# A nanobody against the hupR1 regulatory protein

Target, hydrogenase transcriptional regulatory protein hupR1 from Planctomycetia (possibly a single domain): MNTPAKPTVLLVDDEPNLLHSLAREWRKQPFVTLTARSAEEAVAVLKAHAVQLVVTDECMVGMRGSELVTWIAEHYPNVIRIVLTGQPSIPAMQTAINHGGVFRYFTKPTSAEALATAILEGLQLPSTSTSTC

Starting nanobody (VHH): QVQLQESGGGLVQAGGSLRLSCAASGSFFGILFMGWYRQAPGKEREQVAGIDDGGTTQYADSVKGRFTISRDNDTVYLQMNSLKPEDTAVYYCAALVVLSSSGNEFAPYWGQGTQVTVSS

Structure prediction before any mutation:
């Protein structure tokens, strides 16, 4: 009996300590985490791997996360998109709505658990968190 | 779960008026933005009007002076006056909804759309 392959999540942020920390926190999750330190590196990963969901920081050197998600919507429309922002911007959020949409936004700081829960929801996988009383 | 329910669409003669409503319901902690979008056959969806939680409004140039967006809590309205046949489209409500009590998680939601048809 073959086990289904885990879905792949791409985490994009130009802060390597955050990438390492989140990838480590997610080591037991039912998804594989790949990382990229820029939008250009993220595009290379998307071309080389079957990625099902992208989590990207908005504030990156070079191409911003909002630009990356617009590009992904055009080239890989089935890839689910989550954005992390330190400074929410109504114009950027309106753009994401207009262009086939970001699945979820988070402001920083946010917990690895909250992000993982949103990732699982986007992938349509059962949550591992127990939030019952 | 969050739901957006549009109402008020229909058939109207050119020069007439319609008022669209959209109510958000379900489990959420606030709404940062609500807006109206439309899609005519063969065209891309476009923003018609938007209003944020501070009351700042935006309008497409094609509707300025004819359409007015307003908001009362979790319900958004679009008053459409001086309607033209080119306003014929499916109109969608969208909202950017706060999903966490800390205010740090949010998502866009869409209604199912309501048809507006303007006859000449």

The site on the target combines a helix bearing I90, M93, Q94, I97 and N98 with a strand running from R104 to T107 and the loop residues P109 and T110. Residues are numbered sequentially along each chain, without an antibody numbering scheme. All structures and binding effects here come from computation, and none has been measured. Each round makes substitutions in the parent, the best design so far, and is compared with it.

## The three CDRs across the site

Round 1 makes L32->K in CDR1, and computed binding is essentially unchanged. The leucine has no steady partner, and the lysine only brushes target P88 and M93. Binder F33 and D52 gain packing on target I90, without a net benefit. The parent stays.

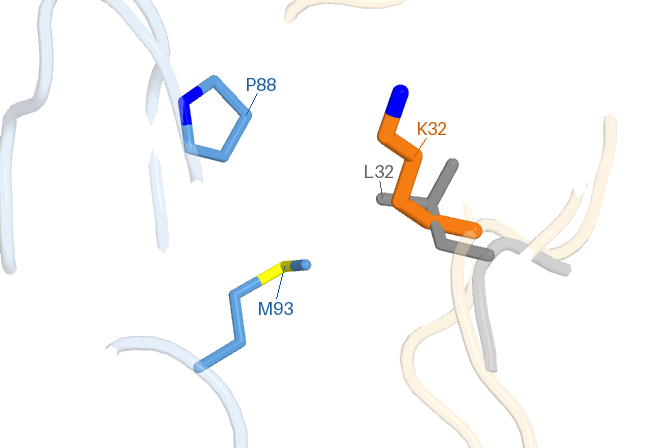
L32->K beside target P88 and M93, with the old side chain in gray, the new one in orange and target residues in blue. Here and below, any dashes link polar atoms that lie close in one sampled model; a bond that most other predictions lack is treated as absent in the text.

Round 2 combines Q58->E + L96->I + F106->Y and comes out level in the prediction. In CDR2, glutamate keeps the hydrogen bond to target Q94. In CDR3, isoleucine still packs on target M93 and adds I97, while tyrosine reproduces the contacts of phenylalanine. These conservative substitutions appear tolerated as a set, but are not kept.

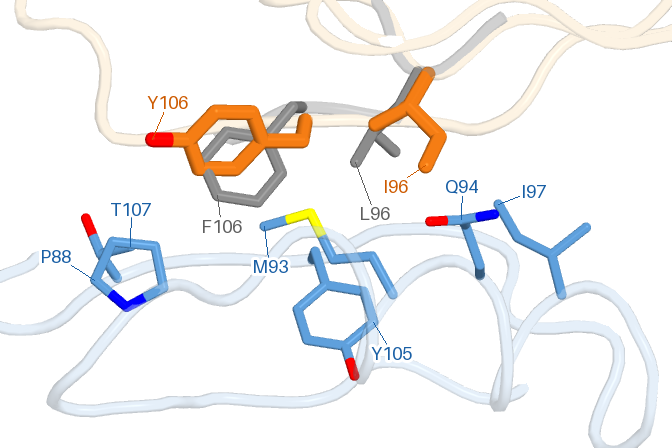
F106->Y and L96->I with target M93, I97, Y105 and T107.

Round 3, N104->L in CDR3, is disfavored by the calculation. The asparagine hydrogen-bonds to target T110 and the backbone of P109. Leucine keeps the backbone pairing with target T107 and packs against it, but its hydrocarbon side chain cannot form those other bonds. Their loss probably outweighs the new packing.

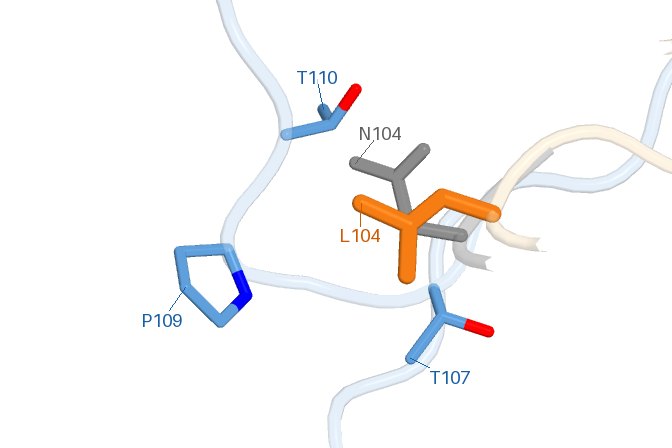
N104->L near target T107, P109 and T110.

Round 4 tests Q58->Y, and the model finds binding about as likely as before. The hydrogen bond to target Q94 gives way to a glancing contact, while binder F33 gains packing on target I90 and binder P108 on target Y105. The bond seems dispensable, or easily compensated. The starting design remains the parent.

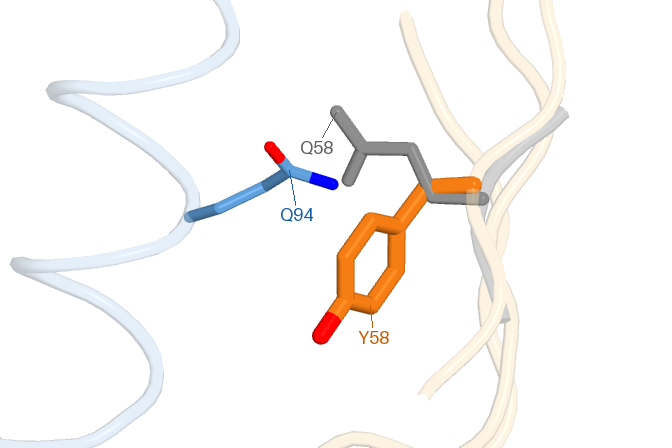
Q58->Y next to target Q94.

## CDR3 along the target strand

In round 5, A94->F + F106->L + A107->F sends computed binding sharply down. Both CDR3 alanines hardly reach the target, whereas the new rings pack on target I97 and R104, respectively. Leucine at binder 106 keeps the backbone pairing with target Y105 but loses T107, and binder L99 leaves target R104. Added bulk may disturb the loop, though no single substitution can be blamed.

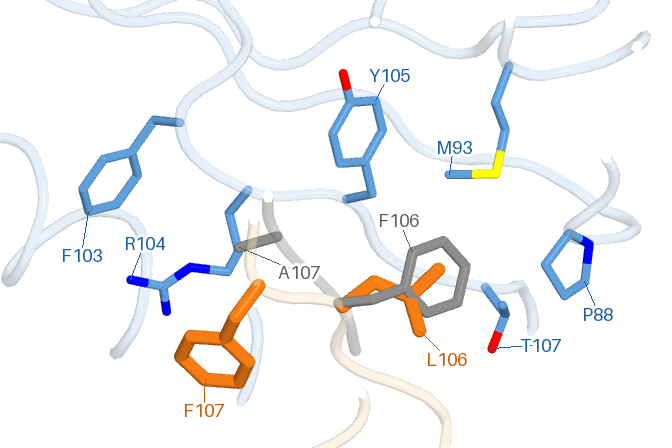
F106->L and A107->F with target M93, R104, Y105 and T107.

With E105->W in round 6, the nanobody is far less likely to bind, by the model. The CDR3 glutamate forms a salt bridge with target R104 and packs on both R104 and target F106. Tryptophan is uncharged and much larger, a plausible mismatch beside the arginine. The variant has no reliable predicted placement, so its contacts cannot be read.

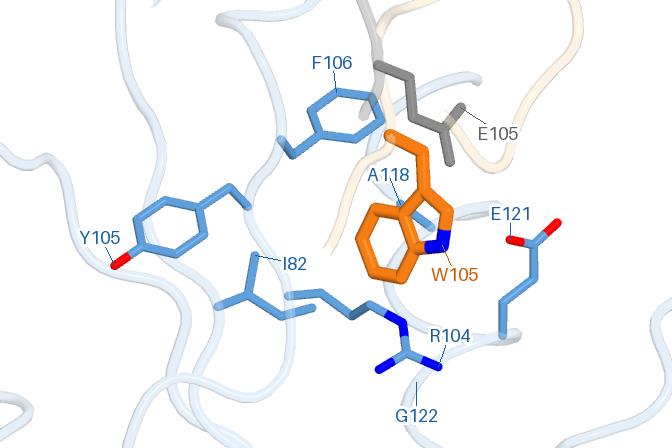
E105->W amid target R104, F106, A118 and E121.

Round 7 makes E105->D, which comes out behind in the prediction. Aspartate retains the salt bridge and the contact with target F106, but no longer packs on target R104. Together with round 6, this suggests that the position needs both the negative charge and the reach of glutamate, which is one methylene longer.

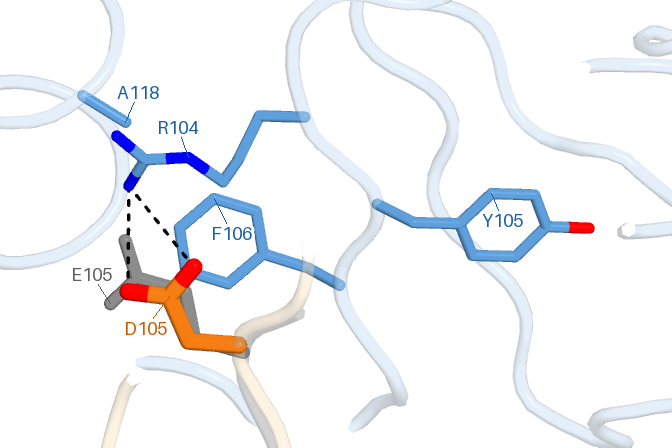
E105->D beside target R104 and F106.

Round 8 brings L96->S + L99->S + F106->W, a combination strongly disfavored by the calculation. Binder S96 still meets target M93, but S99 only grazes target R104. The tryptophan keeps the backbone pairing and reaches target A96 while losing T107. Replacing CDR3 leucines with small polar residues may sacrifice buried surface, or the larger ring may fit poorly; the round cannot separate these effects.

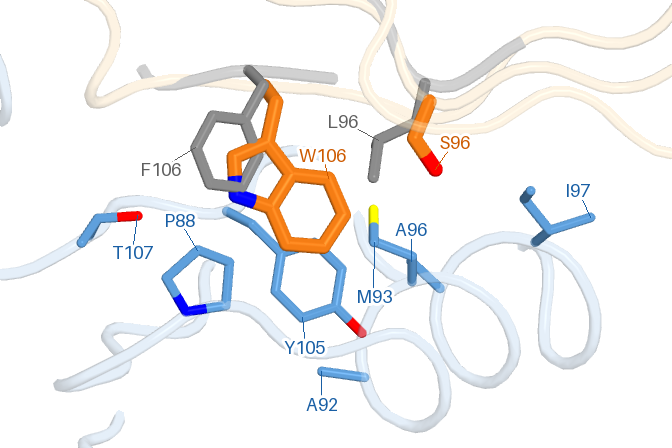
F106->W and L96->S with target M93, A96, Y105 and T107.

For L96->K + L99->Y + P108->I, in round 9, computed binding goes down. The lysine trades packing on target M93 for a hydrogen bond to the backbone of target P88, and the tyrosine still rests on target R104. Isoleucine contacts target M93 and Y105, where proline lay on I97 and V102. The nanobody shifts, and binder N104 loses its bond to target P109. A charge in a nonpolar patch and the loss of a rigid proline are both possible causes.

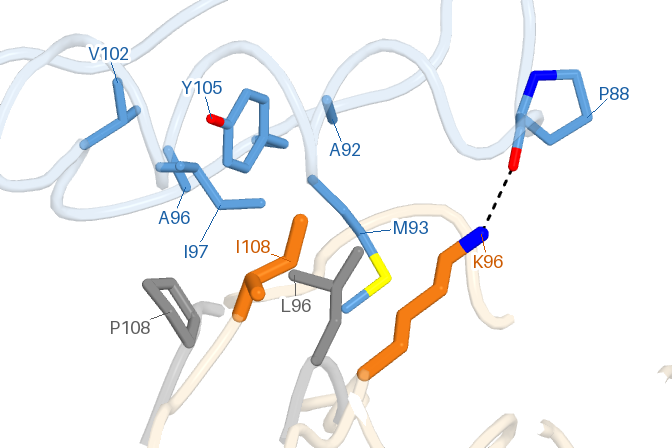
P108->I and L96->K with target P88, M93, I97, V102 and Y105.

Round 10, L99->V, comes out ahead in the prediction. Valine packs on target R104 just as leucine does, so the local contact does not explain the gain. Elsewhere, binder F33 picks up target I90 and framework R45 hydrogen-bonds to target N98, while binder Q58 loses its bond to target Q94 and binder P108 leaves target V102. The shorter, beta-branched side chain may let the nanobody settle differently. This variant becomes the parent.

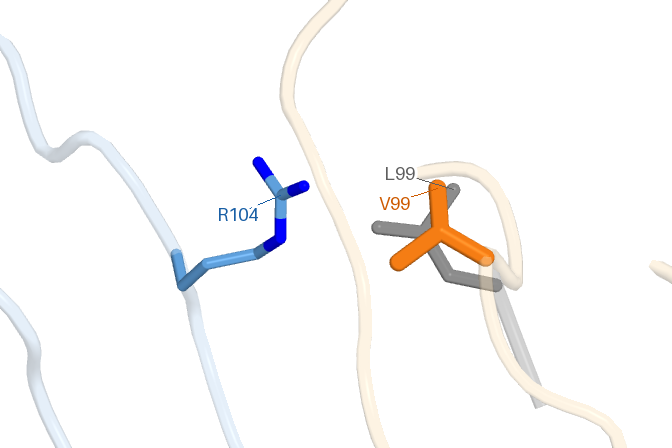
L99->V against target R104.

## CDR2 and CDR1 on the target helix

Round 11 makes D52->G in CDR2, leaving the design less likely to bind, by the model. In the new parent, the aspartate packs on target I90, which glycine scarcely reaches. Lost packing is a likely cause, and a more flexible backbone may add to it.

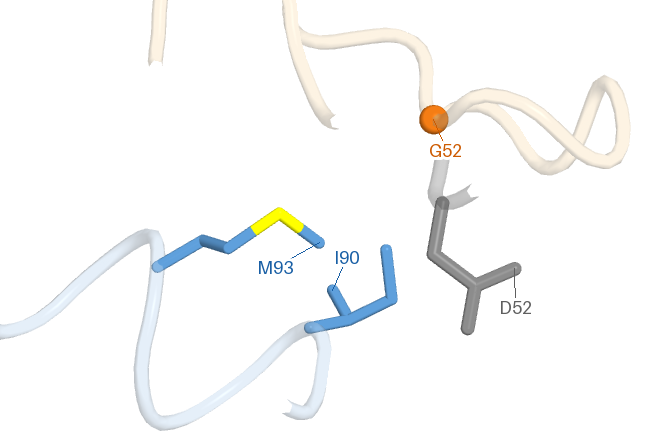
D52->G near target I90 and M93.

Round 12 tries D52->V, and the calculation has no clear preference. Valine keeps the packing on target I90, while nearby contacts are exchanged: binder L32 gains I90 as binder F33 loses it. Read alongside the glycine, this suggests that having a side chain here matters more than its charge. The parent keeps D52.

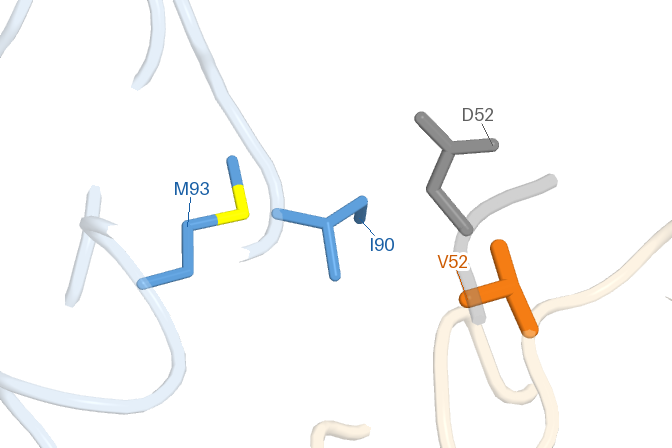
D52->V near target I90 and M93.

In round 13, F33->Y + T56->A + F106->Y is favored by the calculation. In CDR1, the tyrosine keeps the ring's packing on target M93, Q94 and I97, gives up I90, and adds a hydrogen bond to Q94. The CDR2 alanine largely withdraws from target I90. Binder Y106 remains paired with target Y105 but loses T107. This round alone cannot apportion the gain, and all three substitutions pass into the new parent.

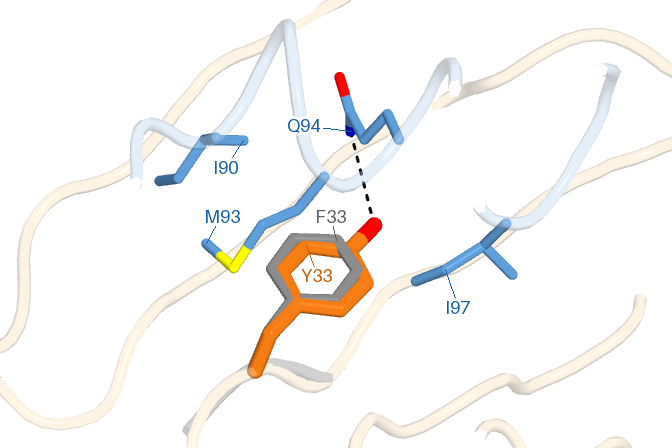
F33->Y with target I90, M93, Q94 and I97.

Round 14 makes the reversion Y33->F, and computed binding goes down. Phenylalanine regains target I90 but loses M93 and the hydrogen bond to Q94. Because only the hydroxyl differs, this round isolates a contribution from binder Y33, probably through bonding to the glutamine amide while the ring covers the helix. The tyrosine stays.

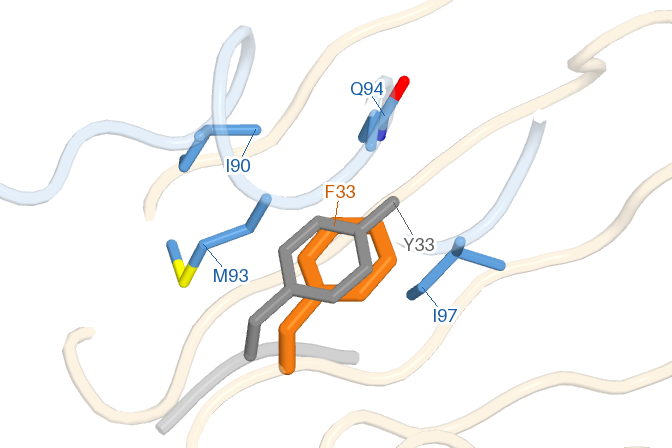
Y33->F with target I90, M93, Q94 and I97.

## The CDR3 backbone pairing

Round 15, N104->L + Y106->G + P108->Y, falls far behind in the prediction. In the parent, binder N104 and Y106 pair with the backbone of the target strand, and binder P108 rests on target I97. The variant yields no trustworthy binding geometry. N104->L is already disfavored alone, and exchanging a ring for glycine and a proline for tyrosine may further loosen the loop.

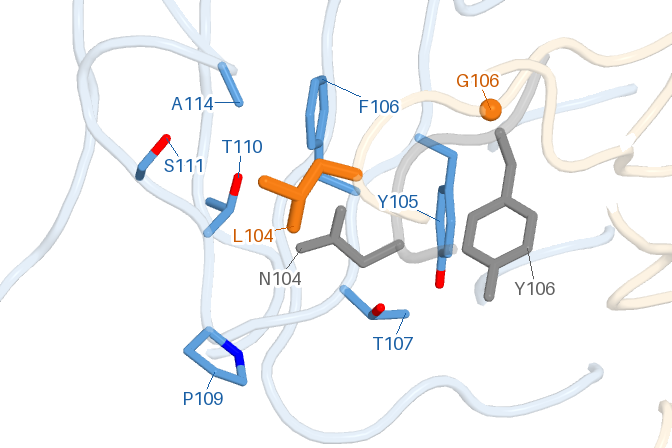
N104->L and Y106->G, with the variant laid onto the parent's pose, near target Y105, T107, P109 and T110.

## The interface as a whole

The best design comes from round 13 and carries F33->Y + T56->A + L99->V + F106->Y. It is far more likely to bind than the starting nanobody, by the model, and its interface is predicted with confidence.

Final sequence: QVQLQESGGGLVQAGGSLRLSCAASGSFFGILYMGWYRQAPGKEREQVAGIDDGGATQYADSVKGRFTISRDNDTVYLQMNSLKPEDTAVYYCAALVVVSSSGNEYAPYWGQGTQVTVSS

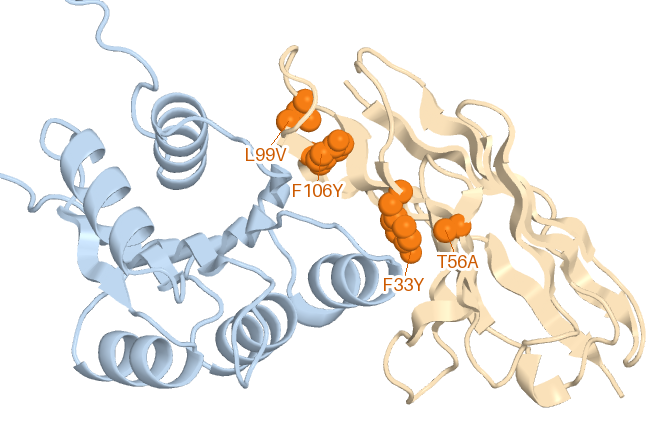
The whole final complex, with the target in pale blue, the nanobody in pale orange and the side chains that differ from the start as orange spheres.

On the target helix, the predictions favor nonpolar cover for M93 and I97, supplied by binder Y33, L96, P108 and W110, with polar partners alongside. Tyrosine at binder 33 offers both a ring and a bond to target Q94, and framework R45 bonds to target N98. Binder 52 does best with a side chain that reaches target I90, whether aspartate or valine. Binder 32 and 58 tolerate the substitutions tried.

Along the target strand, the predictions favor a CDR3 that pairs backbone to backbone through positions 104 and 106. They prefer asparagine at binder 104, glutamate at 105 to meet target R104, and valine over leucine at 99. Phenylalanine and tyrosine both appear to suit binder 106.

The calculation argues against glycine at binder 52, leucine at 104, and aspartate or tryptophan at 105. It also disfavors the combinations that markedly change the size or polarity of several CDR3 residues at once, even where they create new contacts.